Client: The target is a DUF222 domain-containing protein from Demequina: MGLERTHREVIRLRAEYRQEPRAGALRLAQQLSWYSMELALAKQYDKSEQAWAEAFDVARHVLDEGGPTQYERTELIRIGVGAARAMRMVGLEAEATAVVEETELQYAKLVATAEDPTMVLAIRGAILGVRAEACREHGDRAGEIDVLCESVLEMLAGSEASPQIIGSMLRDPLRHLHDLLTEDAAR

The starting design is an antibody Fv: VH: QVQLVESGGGVVQPGRSLRLSCAASGFTFFLHSMHWVRQAPGKGLEWVAVIEPAGKKTYSVDSVKGRFTISRDNSKNTLFLQMNSLRAEDTAVYYCAKQRSSRKKDYGLDVWGQGTTVTVSS VL: QSVLTQPPSVSAAPGQKVTISCSGSSSNIGSNGASWYQQLPGTAPKLLIYDNDERASGIPDRFSGSKSGTSTTLGITGLQTGDEADYYCGTWDSSLNAGVFGGGTKLTVL

Predicted starting complex, target first:
């Protein structure tokens, strides 16, 4: 899983993308987002940012007229959530905020057309997770609790459709809320 | 392919208002801080304003504070400059410009439009 | 006066080297990345250099940048007549919370 191997795959997928932009866009965007994270971990921040920028530029071909499939939109949201986390790690807070807002817009479109409520809730949980992380990094404890509560309430409202799967999704947000509230009590 | 196109310039009397627009294409607009830079006839570049990717924070040069408002519509890939209480010294070509990166201490405007001319005269 | 100070003009013969200086302060050049722009007559500015010494995409390596303390310098080697233009330095000023430009330098290739 080295930087060199990931870079070679980006080069290959970029060539395919240039040949057929719409068909190659998602795979290249996914690989670029992976490469950008590896670059950030290796502290090559300028190259990491260039890779993220290319990933999002490529991904907009998936969002063009005709629109993404439901699967493609789900994957674009996952890319966006991962990107926002990485951008915060390297100090790109304004960009991370903008990406989160874009994923929320894409989520709204997913909700309008989704066939599987469990998948919709999983994606919503991922978005709210990254919002809670932003609150924590800014010292906004009340905001973090509010976002985690929102996540839990939305999953509970949707649990009737897939109670076992949604129940397992609740575990981490509830544990995190418990830790926050217990930390408050101990101070 | 990457392109910024300004519009909305014109000739107006002092005290009037204009709204400039900048249409962006070929790049992911919502990821970039966007700027307005102006150039009076025969003069140098003067930075006017910037808006962050999410649109939450803006900054502007002191001479236009309270009169000019920068805004953006990320769903339409469009940047705006609302110019109120125009003065003769606001006469300039107004450029829309894209910031390449918001990383700390990294500053560069890597894509510019061709500009739109604002003339403020009686 | 401009926040950043540049000479108003410089000149050199084709094939020669020229440098253009830009003086700022600790709140701008001293703290933030400097950038350089070329403006050919009748056109929009074009980014040459960012982050003090990084060339923008498509800029030939005869254009170079450097920073020392609160000053930045643009270097151009192998001068061509097509390099006649106005050149601006720019950066962010953390005290003013503003972008700032130098007053510009007119390059004449004799």
């Amino acid at each position: 899983m080295g930087l060199e191997r990931t870079h070679r795959e980006v080069i290959r997928l970029r060539a395919e993308y240039r040949q057929e932009p719409r068909a190659g866009a998602l795979r290249l965007a996914q690989q670029l987002s992976w490469y950008s994270m590896e670059l950030a971990l290796a502290k090559q921040y300028d190259k990491s940012e260039q890779a993220w920028a290319e990933a999002f530029d490529v991904a907009r071909h998936v969002l063009d007229e005709g629109g993404p499939t439901q699967y493609e939109r789900t994957e674009l949201i996952r890319i966006g959530v991962g990107a926002a986390r990485a951008m915060r790690m390297v100090g790109l807070e304004a960009e991370a905020t903008a990406v989160v807002e874009e994923t929320e817009l894409q989520y709204a479109k997913l909700v309008a057309t989704a066939e599987d409520p469990t998948m919709v809730l999983a994606i919503r949980g991922a978005i709210l997770g990254v919002r809670a992380e932003a609150c924590r990094e800014h010292g906004d404890r009340a905001g973090e609790i509010d976002v985690l509560c929102e996540s839990v309430l939305e999953m509970l409202a949707g649990s009737e459709a897939s109670p076992q799967i949604i129940g397992s999704m609740l575990r981490d947000p509830l544990r995190h809320l418990h830790d926050l509230l217990t930390e408050d009590a101990a101070r | 392919q990457v392109q910024l196109v300004e519009s909305g310039g014109g000739v107006v009397q002092p005290g009037r208002s204009l709204r400039l627009s900048c249409a962006a294409s070929g790049f992911t607009f919502f990821l970039h801080s966007m700027h307005w830079v102006r150039q009076a006839p025969g003069k140098g570049l003067e930075w006017v304003a910037v808006i962050e990717p999410a649109g939450k924070k803006t900054y502007s040069v002191d001479s236009v504070k309270g009169r000019f408002t920068i805004s953006r519509d990320n769903s339409k890939n469009t940047l705006f400059l609302q110019m109120n209480s125009l003065r003769a010294e606001d006469t300039a070509v107004y450029y829309c410009a894209k910031q390449r990166s918001s990383r700390k201490k990294d500053y560069g405007l890597d894509v510019w439009g061709q500009g739109t001319t604002v003339t403020v005269s009686s | 006066q401009s926040v950043l100070t540049q000479p108003p003009s410089v000149s050199a013969a084709p094939g020669q080297k020229v440098t253009i200086s830009c003086s700022g302060s600790s709140s701008n050049i001293g703290s933030n990345g400097a950038s350089w722009y070329q403006q050919l007559p009748g056109t929009a500015p074009k980014l040459l250099i960012y982050d003090n010494d990084e060339r923008a995409s498509g800029i030939p390596d005869r254009f170079s940048g450097s920073k020392s303390g609160t000053s930045t310098t643009l270097g151009i080697t192998g001068l061509q007549t097509g390099d006649e233009a106005d050149y601006y330095c720019g950066t962010w000023d953390s005290s003013l919370n503003a972008g700032v430009f130098g007053g510009g330098t007119k390059l004449t290739v004799l």

How does it sit on the target?

Consultant: All structures and binding effects here come from a computer model's assessment of the interface, not from measurement. H: and L: mark the antibody's heavy and light chains, and target residues have no prefix. Numbering is sequential along each chain.

The heavy chain lies against a mostly helical, acid-rich surface. In CDR-H1, H:T28, H:F30 and H:L31 gather around F56, with H:F30 also reaching A98, V99 and E102. CDR-H2 covers A94, E95, T97 and A98, and H:K56 forms a salt bridge with E101. In CDR-H3, two serines hydrogen-bond to E49 and E95, while H:R103 rests on Y45 and L92 and pairs with D46.

Client: Taking that as the parent sequence, what does H:P53A do?

Consultant: This CDR-H2 proline sits against A94 and E95. With alanine, predicted affinity is lower. No reliable pose emerges, but the ring may supply packing or loop stiffness that this parent sequence depends on.

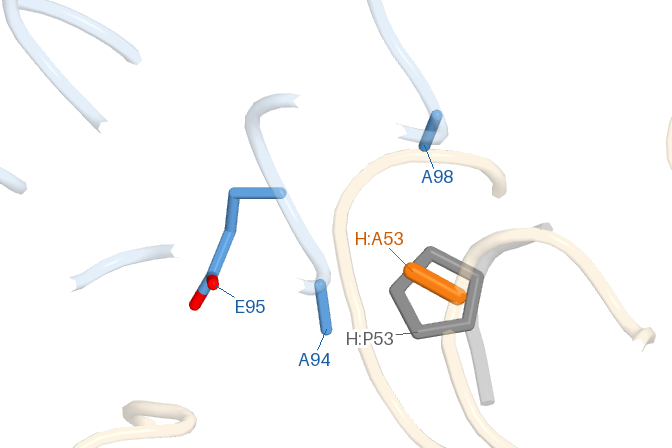
H:P53A beside A94, E95 and A98, with the old side chain gray, the new one orange and target residues blue. Dashes in these pictures mark polar contacts in a single prediction; only those that persist from model to model count as bonds in the text.

Client: What about H:L31W?

Consultant: The leucine leans on F56. The swap is predicted to diminish binding. The antibody's placement becomes uncertain, perhaps because tryptophan is too bulky for a spot shared with its CDR-H1 neighbours.

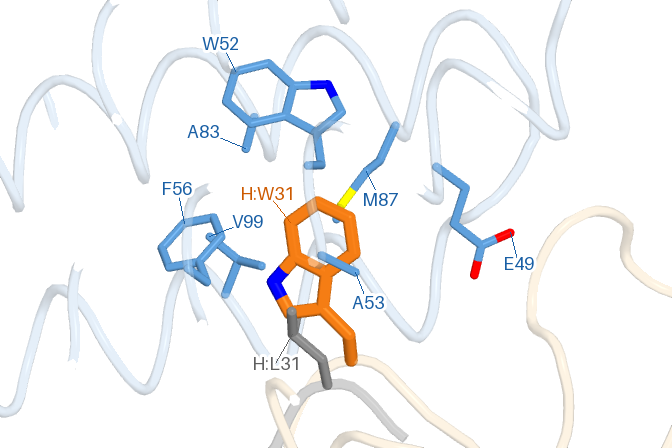
H:L31W with surrounding target residues, including W52, A53, F56 and M87.

Client: And H:T28I together with H:R103K?

Consultant: H:T28 touches F56 and hydrogen-bonds to the side chain and backbone of D57, while H:R103 contacts Y45, L92 and D46. The modelled interaction gets weaker, with no dependable pose. Isoleucine lacks the hydroxyl and lysine lacks arginine's broad, flat tip, so either could be responsible.

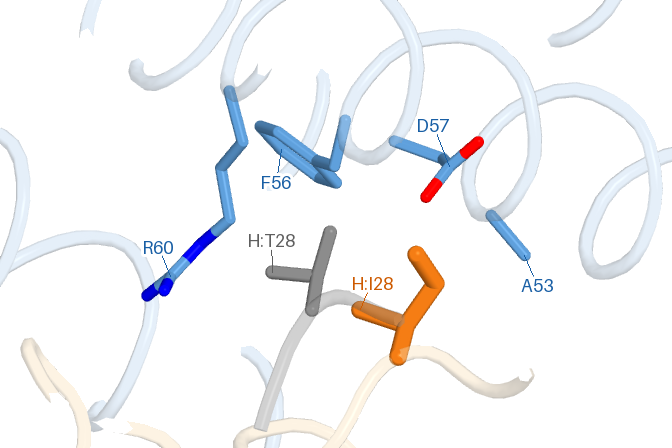
H:T28I near A53, F56, D57 and R60.

Client: How does H:S101D fare?

Consultant: This CDR-H3 serine hydrogen-bonds to E49. Aspartate is expected to reduce affinity. Its contacts cannot be assigned with confidence, though repulsion from the similarly charged E49 is a plausible cause.

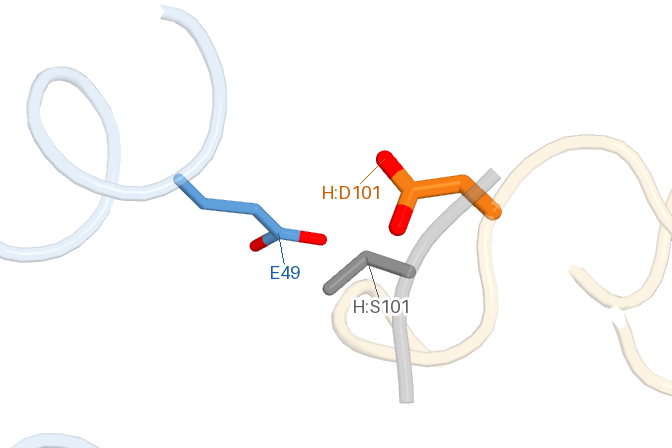
H:S101D beside the target's E49.

Client: What happens with H:D106G plus L:D51I?

Consultant: Neither aspartate, in CDR-H3 or CDR-L2, keeps steady contact with the target. Predicted affinity is higher, and this design becomes the parent sequence.

The new residues make no lasting contact either, and the bonds from H:S101 to E49 and from H:R103 to D46 are lost, so contacts do not explain the gain. Shedding negative charge near an acidic surface may help, but neither swap can be credited alone.

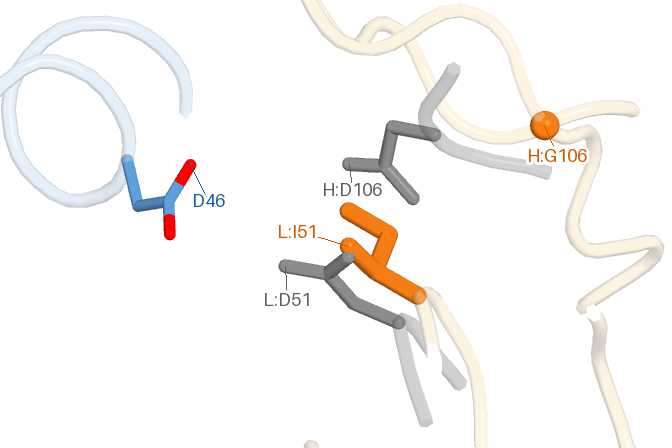
H:D106G and L:D51I, shown with the target's D46.

Client: What does H:A54D do?

Consultant: The alanine, in CDR-H2, lies on T97 and A98. The modelled interaction gets much stronger, so the swap joins the parent sequence. Aspartate keeps both contacts and adds A94, while H:K56 loses its salt bridge to E101. The longer side chain may fit this uncharged patch of helix better, although that hardly accounts for so large a gain.

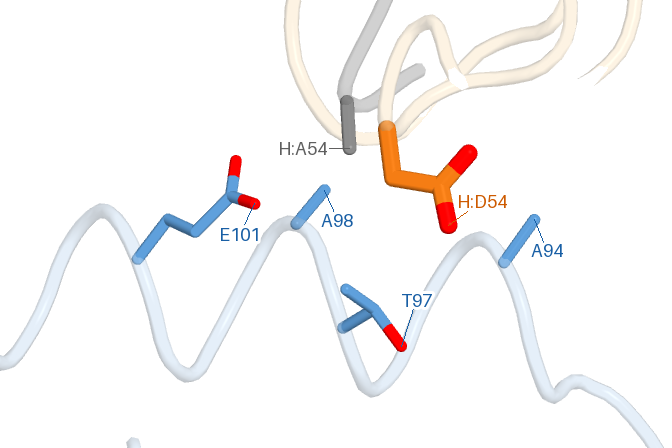
H:A54D with A94, T97, A98 and E101.

Client: How about H:R100Q with L:Y50F?

Consultant: H:R100 in CDR-H3 only grazes Q50, and the framework residue L:Y50 hydrogen-bonds to it. This design is far inferior by the score. Neither replacement holds a steady contact. The cost could come from losing a positive charge near an acidic target, losing the tyrosine hydroxyl, or both.

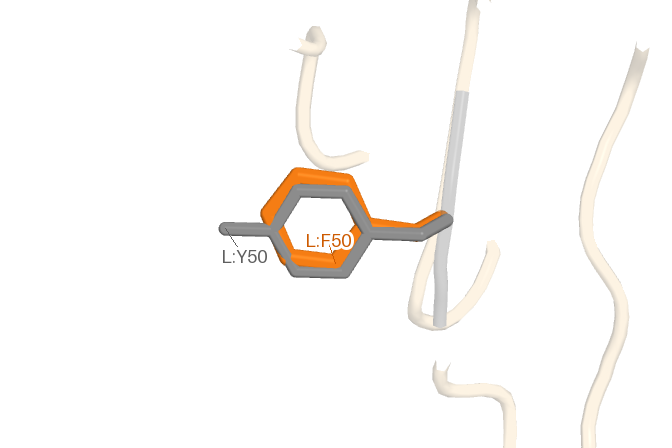
L:Y50F, with the old binder laid onto the new pose and no target residue close enough to draw.

Client: And H:S101H?

Consultant: In the current parent sequence, the serine just brushes E49. Histidine is predicted to diminish binding. It actually touches more, lying against E49, A53 and E95, so the contacts offer no clear explanation. Given the aspartate result, this position may prefer something small and neutral.

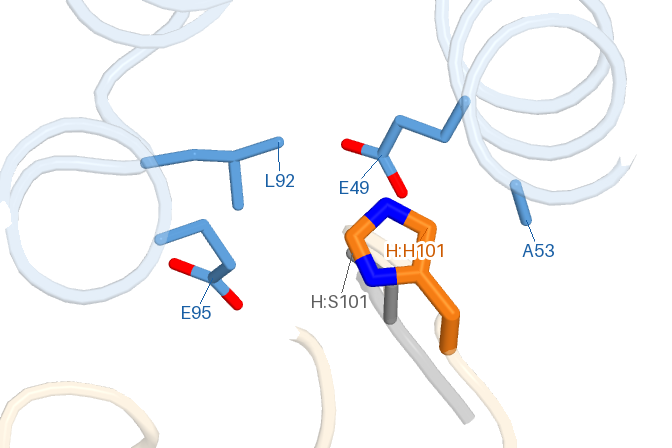
H:S101H among E49, A53, L92 and E95.

Client: What comes of H:T28Y?

Consultant: The threonine rests on F56 and hydrogen-bonds to D57 and to the backbone of both residues. Predicted affinity is much lower with tyrosine. There is no trustworthy pose, but its hydroxyl probably sits too far out to replace threonine's.

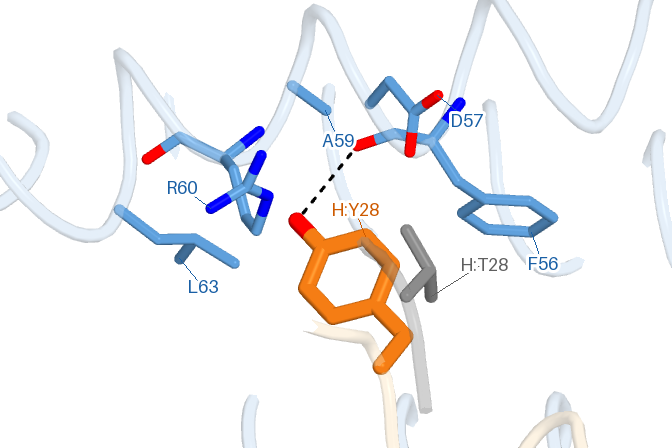
H:T28Y with F56, D57, A59, R60 and L63.

Client: Suppose H:F27Q is combined with H:T28V?

Consultant: H:F27 has only glancing contact with D57 and R60, next to the hydrogen bonds from H:T28 to F56 and D57. The pair is expected to reduce affinity sharply.

Glutamine keeps the glancing contacts, and valine lies against F56 and D57 without hydrogen bonds. Valine is nearly threonine's shape, which suggests the hydroxyl matters, though removing the phenylalanine could also unsettle the loop.

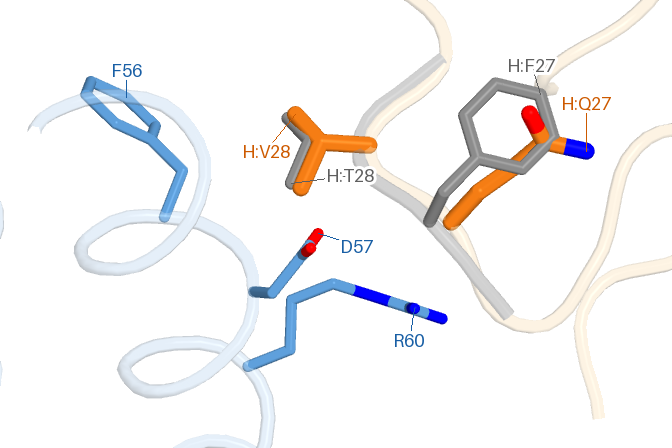
H:T28V and H:F27Q near F56, D57 and R60.

Client: What about H:T28H?

Consultant: It replaces the same threonine bonded to F56 and D57. The modelled interaction gets much weaker, and the pose is unresolved. Histidine can form hydrogen bonds, so polarity alone seems insufficient without threonine's short reach.

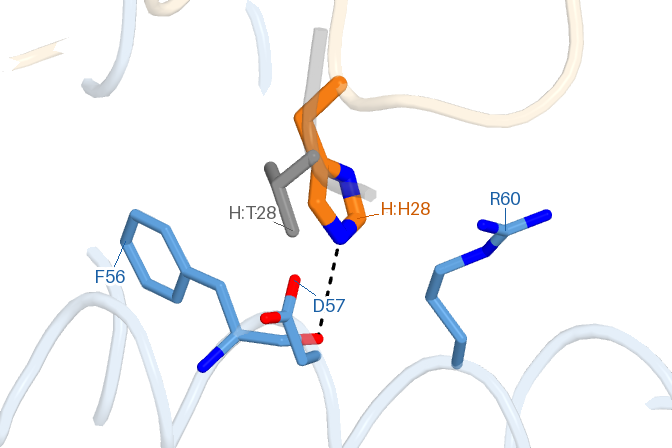
H:T28H alongside F56, D57 and R60.

Client: How do H:P53D and L:Y50H do together?

Consultant: The proline contacts A94 and E95, and the tyrosine bonds to Q50. By the score, the design is far inferior. It has no convincing placement on the target. An aspartate next to E95 may be repelled, but its effect cannot be separated from the light-chain swap.

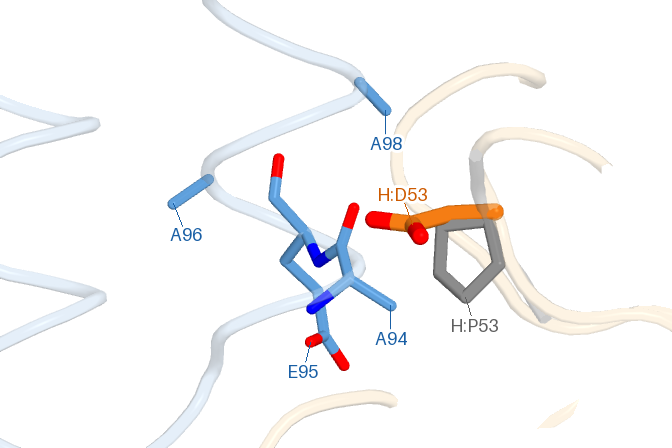
H:P53D, with the variant laid onto the earlier design's pose, near A94, E95, A96 and A98.

Client: And L:Y50F by itself?

Consultant: The tyrosine hydrogen-bonds to Q50. Predicted affinity is about the same, and the parent sequence stays as it is. Phenylalanine has no steady contact, so that bond looks dispensable. This points to H:R100Q, alone or in combination, as the source of the earlier pair's large loss.

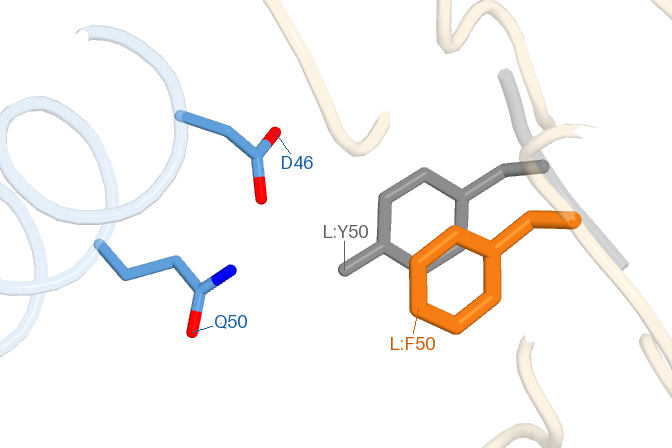
L:Y50F with D46 and Q50.

Client: What does H:P53A do alongside H:S102M?

Consultant: The proline sits on A94 and E95, while H:S102 in CDR-H3 only skims E49 and L92. The pair is predicted to boost binding, and both swaps enter the parent sequence.

Alanine retains only E95. Methionine nestles against E49, M87, L92 and E95, and its backbone hydrogen-bonds to E49. The backbone of H:R100 also gains a bond to Q50. Since H:P53A alone is unfavorable in the starting design, methionine probably drives the gain by reaching the nonpolar M87 and L92, though no design tests that swap alone.

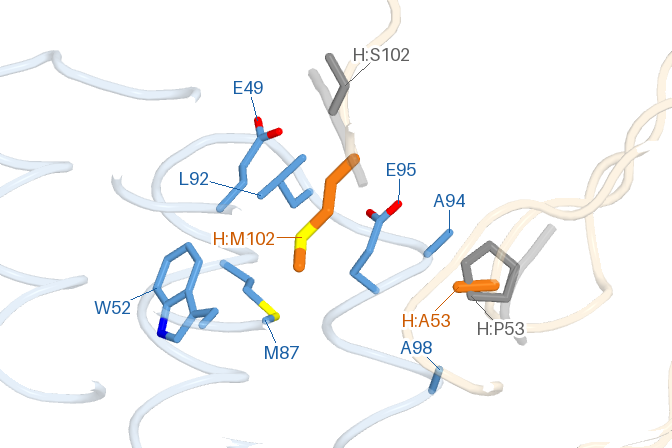
H:S102M and H:P53A with target residues including E49, M87, L92, A94 and E95.

Client: What about H:M102H?

Consultant: That methionine lies among E49, M87, L92 and E95. Histidine is expected to reduce affinity greatly. Only the E95 contact survives, probably because a rigid, polar ring cannot follow the flexible methionine to M87 and L92.

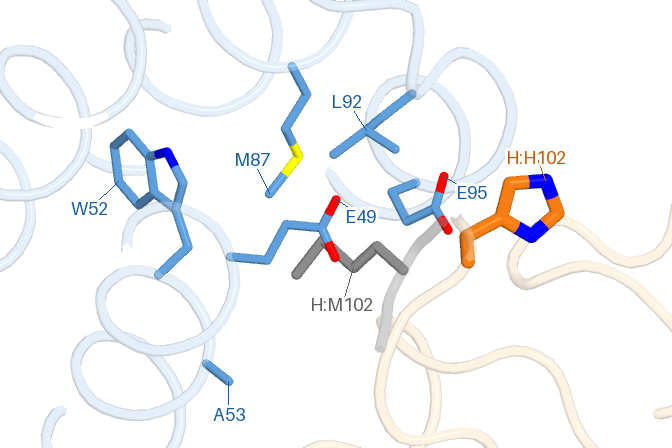
H:M102H amid E49, W52, A53, M87, L92 and E95.

Client: Which design is best overall?

Consultant: The one carrying H:P53A, H:A54D, H:S102M, H:D106G and L:D51I. Its predicted affinity is far higher than the starting design's, and its interface is modelled with confidence.

Its sequence is: VH: QVQLVESGGGVVQPGRSLRLSCAASGFTFFLHSMHWVRQAPGKGLEWVAVIEADGKKTYSVDSVKGRFTISRDNSKNTLFLQMNSLRAEDTAVYYCAKQRSMRKKGYGLDVWGQGTTVTVSS VL: QSVLTQPPSVSAAPGQKVTISCSGSSSNIGSNGASWYQQLPGTAPKLLIYINDERASGIPDRFSGSKSGTSTTLGITGLQTGDEADYYCGTWDSSLNAGVFGGGTKLTVL

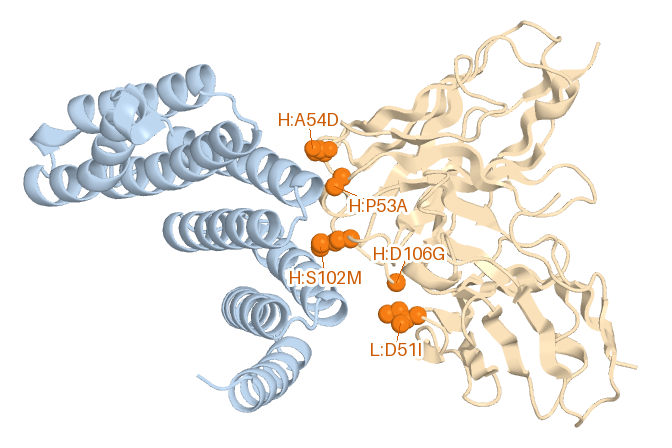
The whole final complex, with the target pale blue, the binder pale orange and side chains that differ from the start as orange spheres.

Client: So what does this target want from a binder?

Consultant: The predictions favor a grip from all three heavy-chain loops. In CDR-H1, that means threonine at H:28 to hydrogen-bond with D57, and the nonpolar H:F30 and H:L31 against F56. In CDR-H2, they favor aspartate over alanine at H:54, against A94 and T97, with a compact, uncharged residue at H:53.

In CDR-H3, they favor a small, neutral H:101 and a flexible, nonpolar H:102 that reaches M87 and L92. Arginines flank them: in the best design, H:R100 forms a salt bridge with D46 and H:R103 with E49. Removing the acids at H:106 and L:51 together also appears helpful, and L:I51 ends up against D46.

They argue against replacing H:T28, adding bulky rings at H:31, H:101 or H:102, giving up the charge at H:100, and placing acids at H:101 or, less certainly, H:53, where they would face the target's glutamates.